# Antibody Fv designs against LOB domain-containing protein 29

The binder covered a largely basic patch on LOB domain-containing protein 29 from Pentapetalae. The patch comprised a short helical stretch, the loop after it, rich in arginine and lysine, and helical residues further along the chain.

Target sequence: MKMRGCGNSPCGACKFLRRKCVKGCVFSPYFSYEQAAANFAAIHRVFGASNVAKLLAHLPMSDRSQAAVTVSYEAQARLQDPIYGCVSHIFALQQQVVNLQAQLAALKEEAAAHELSS

Starting Fv: VH: QVQLQQPGSELVRPGASVKLSCKASGYSIEYQLVHWVKQRPGQGLEWIGNIDTYNGDTNYNEKFKRKATLTVDTSSNTAYMELSSLTSEDSAVYFCTVPPLGYWGQGTSVTVSS VL: DVVMTQTPLSLPVSLGDQASISCRSSQSVNESDGYNYLHWYLQKPGQSPKLLIYKISNRYSGVPDRFSGSGSGTDFTLKISRVEAEDLGVYFCSQERNYRLTFGGGTKLEIK

Predicted complex (target, then binder):
């Protein structure tokens, strides 16, 4: 695991914010990975640090890690595509499903044709 | 557009106090260090202190510990600096700034009339 | 606190000249994250300081590429490759190690 913040080095959130990272930091468990500061810049711009802190505080501990990933993803998506945000990724996945379904149908037809020729 | 808004000027009498404001617009001021900087006419920049807008922790230049008091009101997105026991030495322009983001207020010119 | 010593105090130039401004810190400005939080500002009369260069050598948004920063240890330099009229004013270096700001005394860039 990457070094956790609030020791001699701030977590990514506090690194971005240029503030002292103290024990009990609400962000430290979820923003201590490499690139966390860059991701937090997006989160702060889109949602605000206070809103994310409140969100995490209201969730069960078991859900907080996934929530942090989700808000990181949405913040980055909104900066790249302000109109659609993460919905643009949904469109890309839908196209992948369509492509895979077409591949499956082609393979099923090939298999059926092989059985009939034997 | 992100801005730190400060009133342009304050005229105060010696011995009085003044409370200067620094209001952020275009983003939330929470989880920031807001720094305050003094500049007397024709002089350089002198750091007064900062405040962490989340937990209220302050950090002061020793020279200003008895002069300045930093506070924040996150609900109004505003940081404050109160200067007490004003003398002519306190006549200066006072800036607020968030250096990591490159934002500076336009400064408040405080004039202490004697 | 970290003392920042800036030279020269006044730098007369002709338009089109290269200008070079030096800043020396009394101790390292390196943070525990490995970065040197040494910045450069330009202040014009009646205005707030404008960020030019952050963390030694990174140009801030909108800053022309004729501005460059360099340095290591305790010695730092700002260069302007071809001075234009809009570059005139007072330049300051600053540092923010341990979340405490200190500033150089300033260098006035002015026409000969």
């Amino acid at each position: 695991m990457k070094m956790r913040g609030c020791g001699n080095s701030p977590c990514g959130a506090c690194k971005f914010l240029r503030r002292k990272c103290v024990k009990g930091c609400v962000f430290s468990p979820y923003f201590s990975y490499e690139q966390a500061a860059a991701n937090f810049a997006a989160i702060h711009r889109v949602f605000g640090a206070s809103n994310v802190a409140k969100l995490l505080a209201h969730l069960p501990m078991s859900d907080r890690s996934q929530a942090a990933v989700t808000v990181s993803y949405e913040a980055q998506a909104r900066l790249q595509d302000p109109i659609y945000g993460c919905v643009s990724h949904i469109f890309a996945l839908q196209q992948q499903v369509v492509n895979l379904q077409a591949q499956l149908a082609a393979l099923k037809e090939e298999a059926a044709a092989h059985e009939l020729s034997s | 557009q992100v801005q730190l808004q400060q009133p342009g000027s304050e005229l105060v009498r010696p011995g009085a106090s003044v409370k200067l404001s620094c209001k952020a617009s275009g983003y939330s001021i929470e989880y920031q260090l807001v720094h305050w900087v003094k500049q007397r006419p024709g002089q350089g920049l002198e750091w007064i202190g900062n405040i962490d807008t989340y937990n209220g922790d302050t950090n002061y230049n020793e020279k200003f510990k008895r002069k300045a008091t930093l506070t924040v009101d996150t609900s109004s997105n505003t940081a404050y600096m109160e200067l007490s026991s004003l003398t002519s030495e306190d006549s200066a322009v006072y800036f607020c700034t968030v250096p990591p983001l490159g934002y500076w207020g336009q400064g408040t010119s405080v004039t202490v009339s004697s | 606190d970290v003392v920042m010593t800036q030279t020269p105090l006044s730098l007369p130039v002709s338009l089109g000249d290269q200008a070079s401004i030096s800043c020396r810190s009394s101790q390292s400005v390196n943070e525990s994250d490995g970065y040197n939080y040494l910045h450069w500002y330009l202040q014009k009369p009646g205005q707030s300081p404008k960020l030019l260069i952050y963390k030694i050598s990174n140009r801030y948004s909108g800053v022309p590429d004729r501005f460059s920063g360099s340095g290591s240890g305790t010695d730092f330099t700002l260069k302007i490759s071809r001075v234009e009229a809009e570059d005139l004013g007072v330049y300051f270096c600053s540092q923010e190690r341990n979340y405490r700001l200190t500033f150089g005394g300033g260098t006035k860039l002015e026409i000969k």

HC and LC denote the binder's heavy and light chains, each numbered sequentially rather than by an antibody scheme. All structures and mutation effects described here came from computational prediction, and none was measured.

In the starting model, target R18 was surrounded by HC P100 and LC E31, Y37, E96 and Y99, with both glutamates forming salt bridges to it. Target R19 paired with HC D52 and rested against HC L33. HC Y31 lay across target F27, A49, S50 and A53, and HC L101 met target F16. Each design was made from the best one so far, called the baseline, and compared with it.

1. The design carrying HC S28->P matched the baseline in predicted binding. In CDR-H1, the serine had only grazed target S50, whereas the proline ring packed against it. HC E30 also picked up a salt bridge to target K54. These additions at the edge of the site apparently counted for little, and the mutation was not kept.

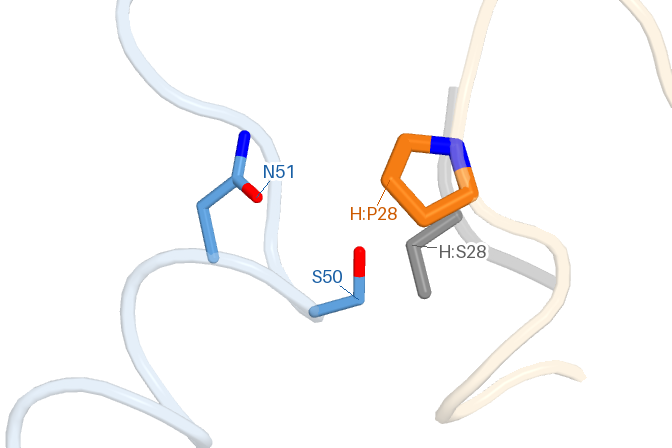
HC S28->P near target S50 and N51, with the old binder laid onto the new pose, the old side chain gray, the new one orange and target residues blue. Dashes in these pictures mark polar contacts in a single prediction; some don't hold up in repeat predictions, and the text doesn't count them.

2. The read on HC Y31->R was a probable loss of affinity. The CDR-H1 tyrosine had covered the mostly nonpolar surface of target F27, A49, S50 and A53. With arginine, the complex could not be modelled reliably. A flexible cation was presumably a poor substitute for a ring here, especially with target R19 and K54 nearby. Tyrosine stayed.

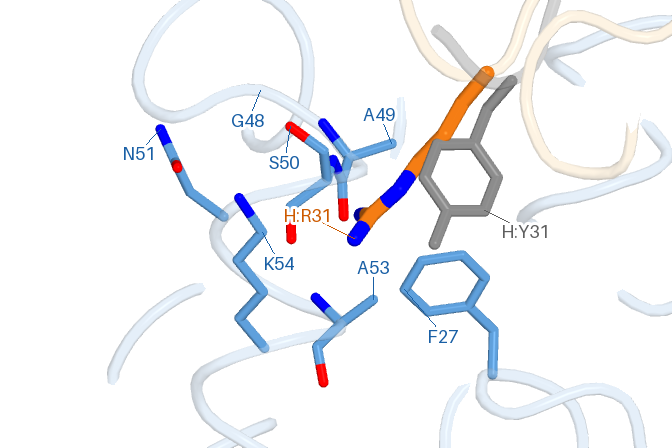
HC Y31->R laid onto the earlier pose, near target F27, A49, S50, A53 and K54.

3. With HC E30->I + P100->K, predicted binding was severely impaired relative to the baseline. HC E30 had rested on target S50, and HC P100, in CDR-H3, on target R18. No dependable binding arrangement emerged for the variant. Removing an acid and placing a lysine beside an arginine could both have hurt against this basic surface, but their effects were not separated. Both were dropped.

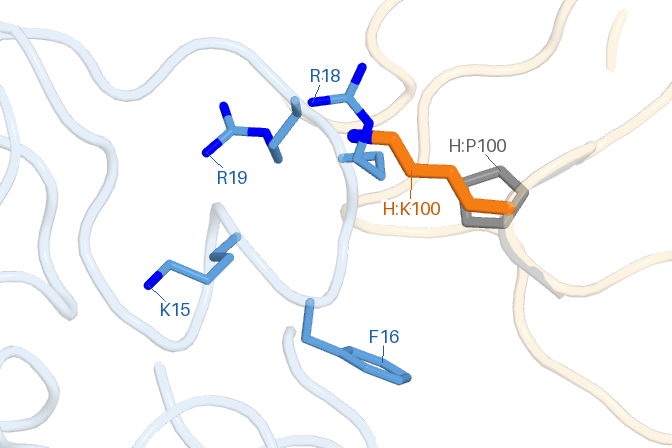
HC P100->K laid onto the earlier pose, near target K15, F16, R18 and R19.

4. The design with HC P100->F performed about as well as the baseline in the prediction. Phenylalanine packed against target R18, as proline had. The position thus seemed to accept a larger nonpolar ring, which can lie along an arginine side chain, without profiting from it. Proline was retained.

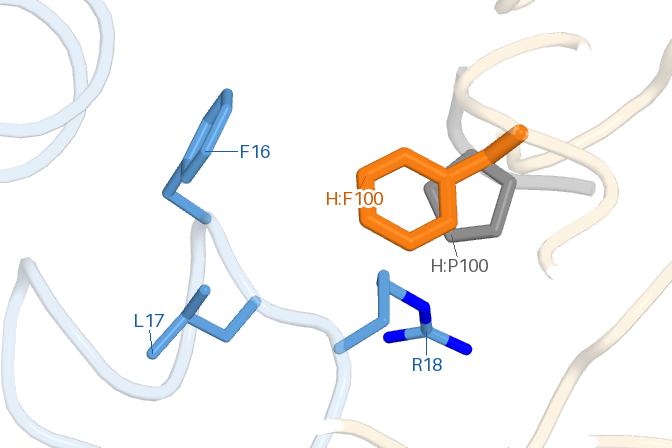
HC P100->F beside target F16, L17 and R18.

5. For HC Y31->L + L101->M, the prediction suggested no real change in affinity. Leucine at HC 31 still touched target F27, A49 and S50 but no longer reached A53. Methionine took over the CDR-H3 contact with target F16, and LC Y99 gained a hydrogen bond to the backbone of target R19. Both swaps preserved hydrophobic character, although a small loss and a small gain could have cancelled. Neither was carried forward.

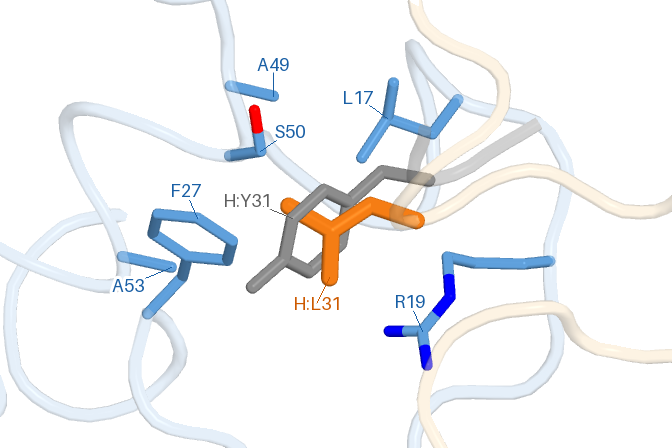
HC Y31->L among target L17, R19, F27, A49, S50 and A53.

6. Carrying HC Y54->N + L101->E, the binder was improved in predicted binding. Position 54 in CDR-H2 only brushed target R19, before and after. The clearer change was at HC 101, where leucine's packing on target F16 gave way to a glutamate hydrogen bond with target H44. A carboxylate suits a histidine partner and a positive surface generally, making it a plausible contributor, though neither mutation was tested alone. This design became the baseline.

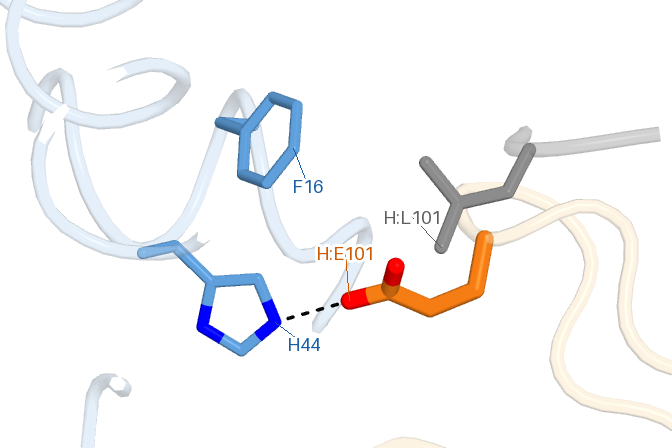
HC L101->E with target F16 and H44.

7. The HC D52->A design fell far short of the baseline in predicted binding. The CDR-H2 aspartate had formed a salt bridge with target R19, which a methyl group cannot replace, and the model no longer settled on a trustworthy pose. The charge pair therefore looked like an anchor of the interface. Aspartate was kept.

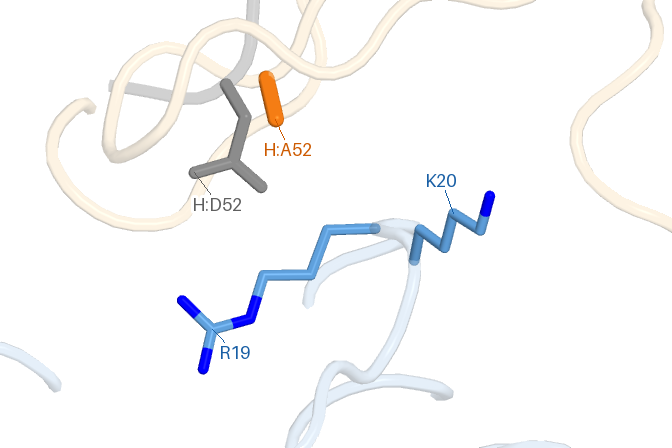
HC D52->A near target R19 and K20.

8. The computed verdict on HC D52->N + LC D33->G was a large loss of affinity. HC D52 had paired with target R19, and LC D33, in CDR-L1, had lain against target K15. Without them, the binder's placement was uncertain. Asparagine preserves aspartate's shape but not its charge, so the result was consistent with a need for acid opposite these basic residues. The cost of each mutation remained unknown, and both were discarded.

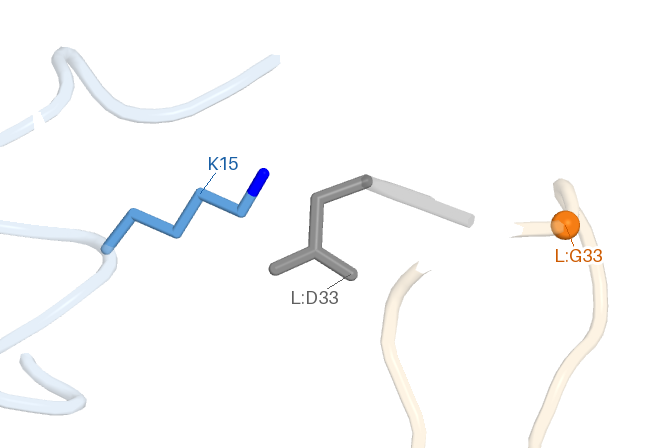
LC D33->G laid onto the earlier pose, beside target K15.

9. With HC E30->A + Y31->K, the binder was predicted to be greatly weakened. The baseline glutamate had packed against and hydrogen-bonded to target S50, while the tyrosine covered the patch around target F27. The variant gave no reliable complex. The outcome echoed design 2, which also put a cation at HC 31, but a share for the alanine could not be excluded. The baseline stood.

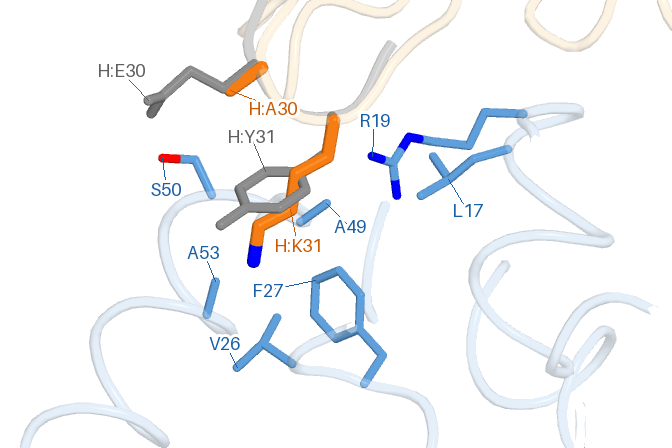
HC E30->A + Y31->K laid onto the earlier pose, near target R19, V26, F27, A49, S50 and A53.

10. The design carrying HC Y31->L alone underperformed the baseline in predicted binding. Leucine again held target F27, A49 and S50 and lost A53. A new hydrogen bond from HC S28 to target S50 and a salt bridge from HC E30 to target K54 did not compensate. Leucine had been tolerated in design 5, but with a partner mutation and on an earlier baseline. It seemed able to support the pose while filling the patch less well than tyrosine, which was retained.

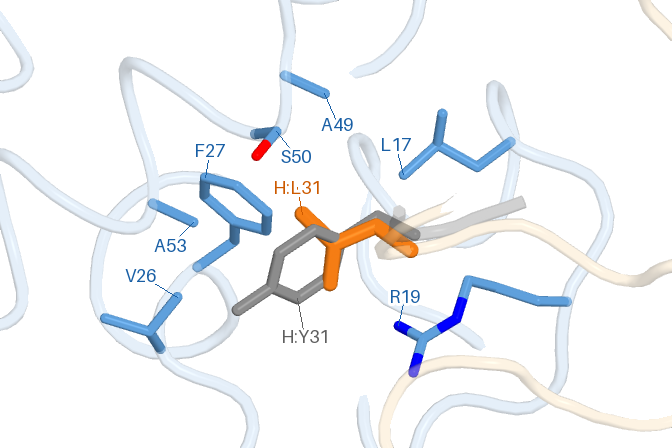
HC Y31->L with target L17, R19, V26, F27, A49, S50 and A53.

11. The read on HC E30->G was a probable gain in affinity. Glycine gave up the glutamate's hydrogen bond and packing with target S50, leaving only a faint contact. Its neighbour HC Y31 also left target S50, and now packed on target R19 and hydrogen-bonded to the backbone of target V26. Glycine's flexibility may have let the tyrosine seat better. The glutamate was evidently dispensable, which pointed suspicion toward the lysines in designs 3 and 9, although isoleucine and alanine were never tested singly. This became the baseline.

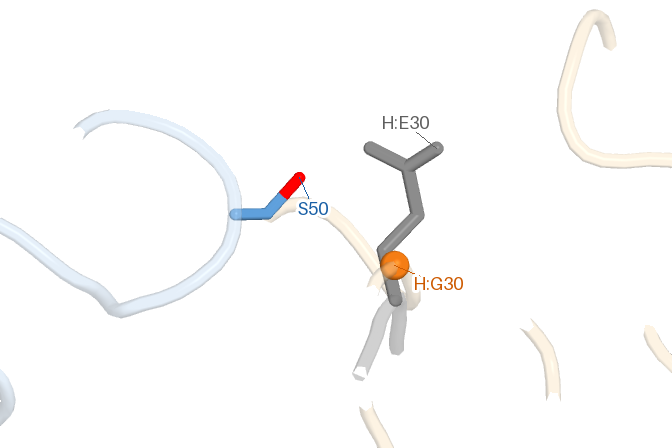
HC E30->G beside target S50.

12. Carrying HC P99->L, the binder was impaired in predicted binding. This CDR-H3 proline had made no persistent contact with the target, and leucine only skimmed target L17. Meanwhile, HC Y31 lost its hydrogen bond to the target V26 backbone, and LC E31 stopped packing on target R18. Replacing proline may have altered the loop enough to disturb other contacts. The baseline was unchanged.

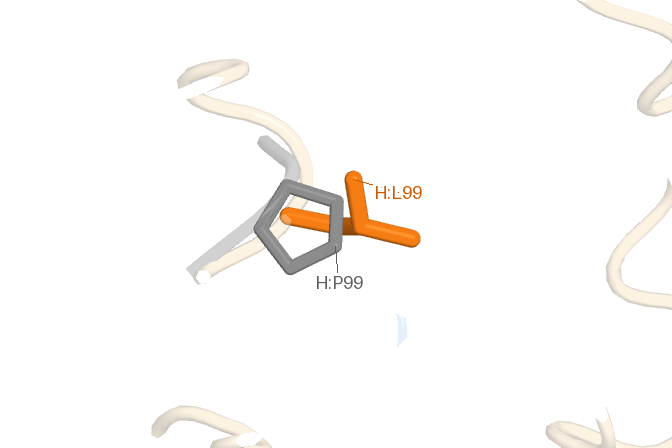
HC P99->L, with no target residue close enough to be drawn.

13. The HC D52->Y design did far worse than the baseline in the prediction. The salt bridge to target R19 was removed, and no credible pose was found. Tyrosine can stack on arginine, but it is bulky and neutral. Small, amide and aromatic replacements had now all accompanied large losses, the amide alongside another mutation, so the missing charge was the simplest explanation. Aspartate remained.

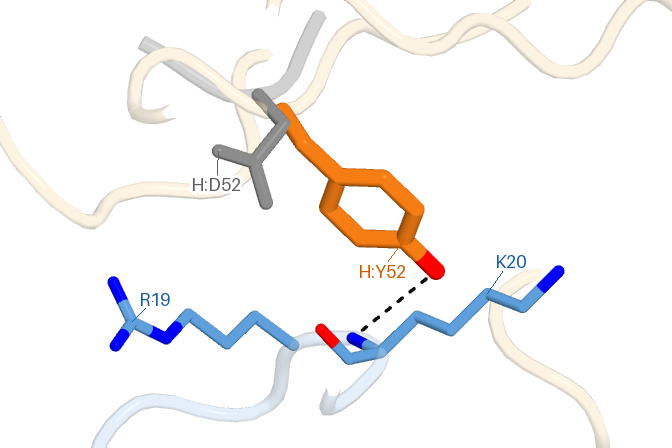
HC D52->Y near target R19 and K20.

14. For HC P99->L + G102->P, the prediction indicated a gain in affinity. The leucine lightly touched target L17 and R18, while position 102 had no lasting target contact as either glycine or proline. HC P100 shifted its packing from target R18 to F16, and LC E31 again lost its packing on R18. Since the leucine alone had hurt this same baseline, adding HC P102 made the difference, perhaps by restraining CDR-H3 in a more suitable shape. Whether it would help without the leucine was not tested. The pair entered the baseline.

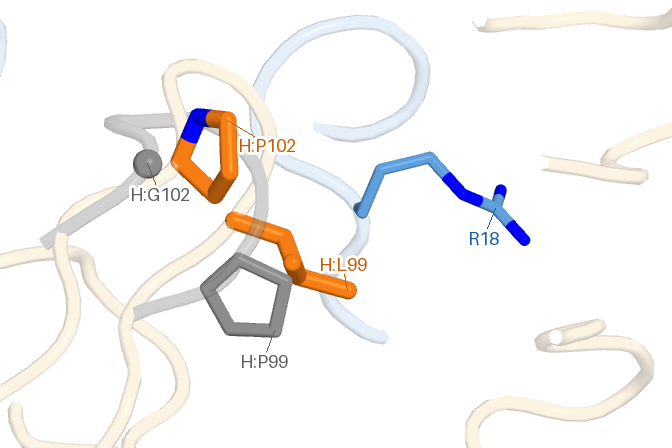
HC P99->L + G102->P with target R18.

15. With LC I56->T, predicted binding improved over the baseline. Neither isoleucine nor the smaller, polar threonine made steady contact with the target from this CDR-L2 position. HC L99 now packed on target R18, while LC E96 lost a backbone hydrogen bond with that residue. The contacts did not clearly explain the gain, which was presumably indirect. The mutation was kept.

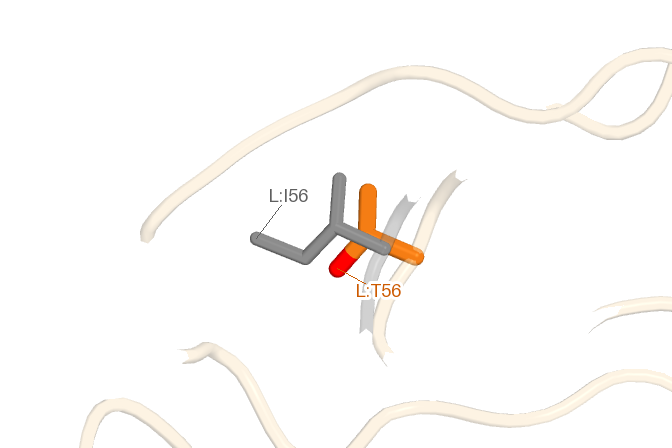
LC I56->T, with no target residue near enough to be drawn.

Design 15 was the best overall, combining HC E30->G + Y54->N + P99->L + L101->E + G102->P with LC I56->T. Its predicted binding was far better than that of the starting Fv, and its interface was modelled with confidence.

Final Fv: VH: QVQLQQPGSELVRPGASVKLSCKASGYSIGYQLVHWVKQRPGQGLEWIGNIDTNNGDTNYNEKFKRKATLTVDTSSNTAYMELSSLTSEDSAVYFCTVLPEPYWGQGTSVTVSS VL: DVVMTQTPLSLPVSLGDQASISCRSSQSVNESDGYNYLHWYLQKPGQSPKLLIYKTSNRYSGVPDRFSGSGSGTDFTLKISRVEAEDLGVYFCSQERNYRLTFGGGTKLEIK

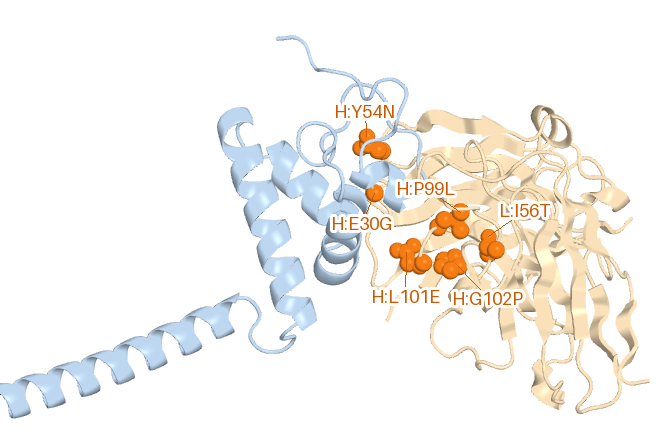
The whole final complex, with the target pale blue, the binder pale orange and side chains that differ from the start as orange spheres.

The predictions favored a binder that met this target's basic residues with acids and flanked those pairs with nonpolar packing. The strongest case was for aspartate at HC 52, opposite target R19. In the final model, LC E31 and E96 formed salt bridges with target R18, and LC D33 with target K15. LC Y37 and HC L99 packed on R18, HC L33 on R19, and LC Y99 along R18 to K20. None of these light-chain contacts was tested by a single mutation.

Tyrosine was preferred at HC 31, where it covered target R19, V26, F27 and A53 and bonded to the V26 backbone, with glycine beside it at HC 30. In CDR-H3, the favored combination was L99 together with P102, a nonpolar ring at 100 against target F16 and L17, and glutamate at 101 facing target H44, which had arrived with HC N54. Away from the interface, threonine was favored at LC 56. The predictions argued against neutralizing HC 52, placing cations at HC 31 or probably HC 100, shrinking HC Y31 to leucine, and introducing HC L99 without HC P102.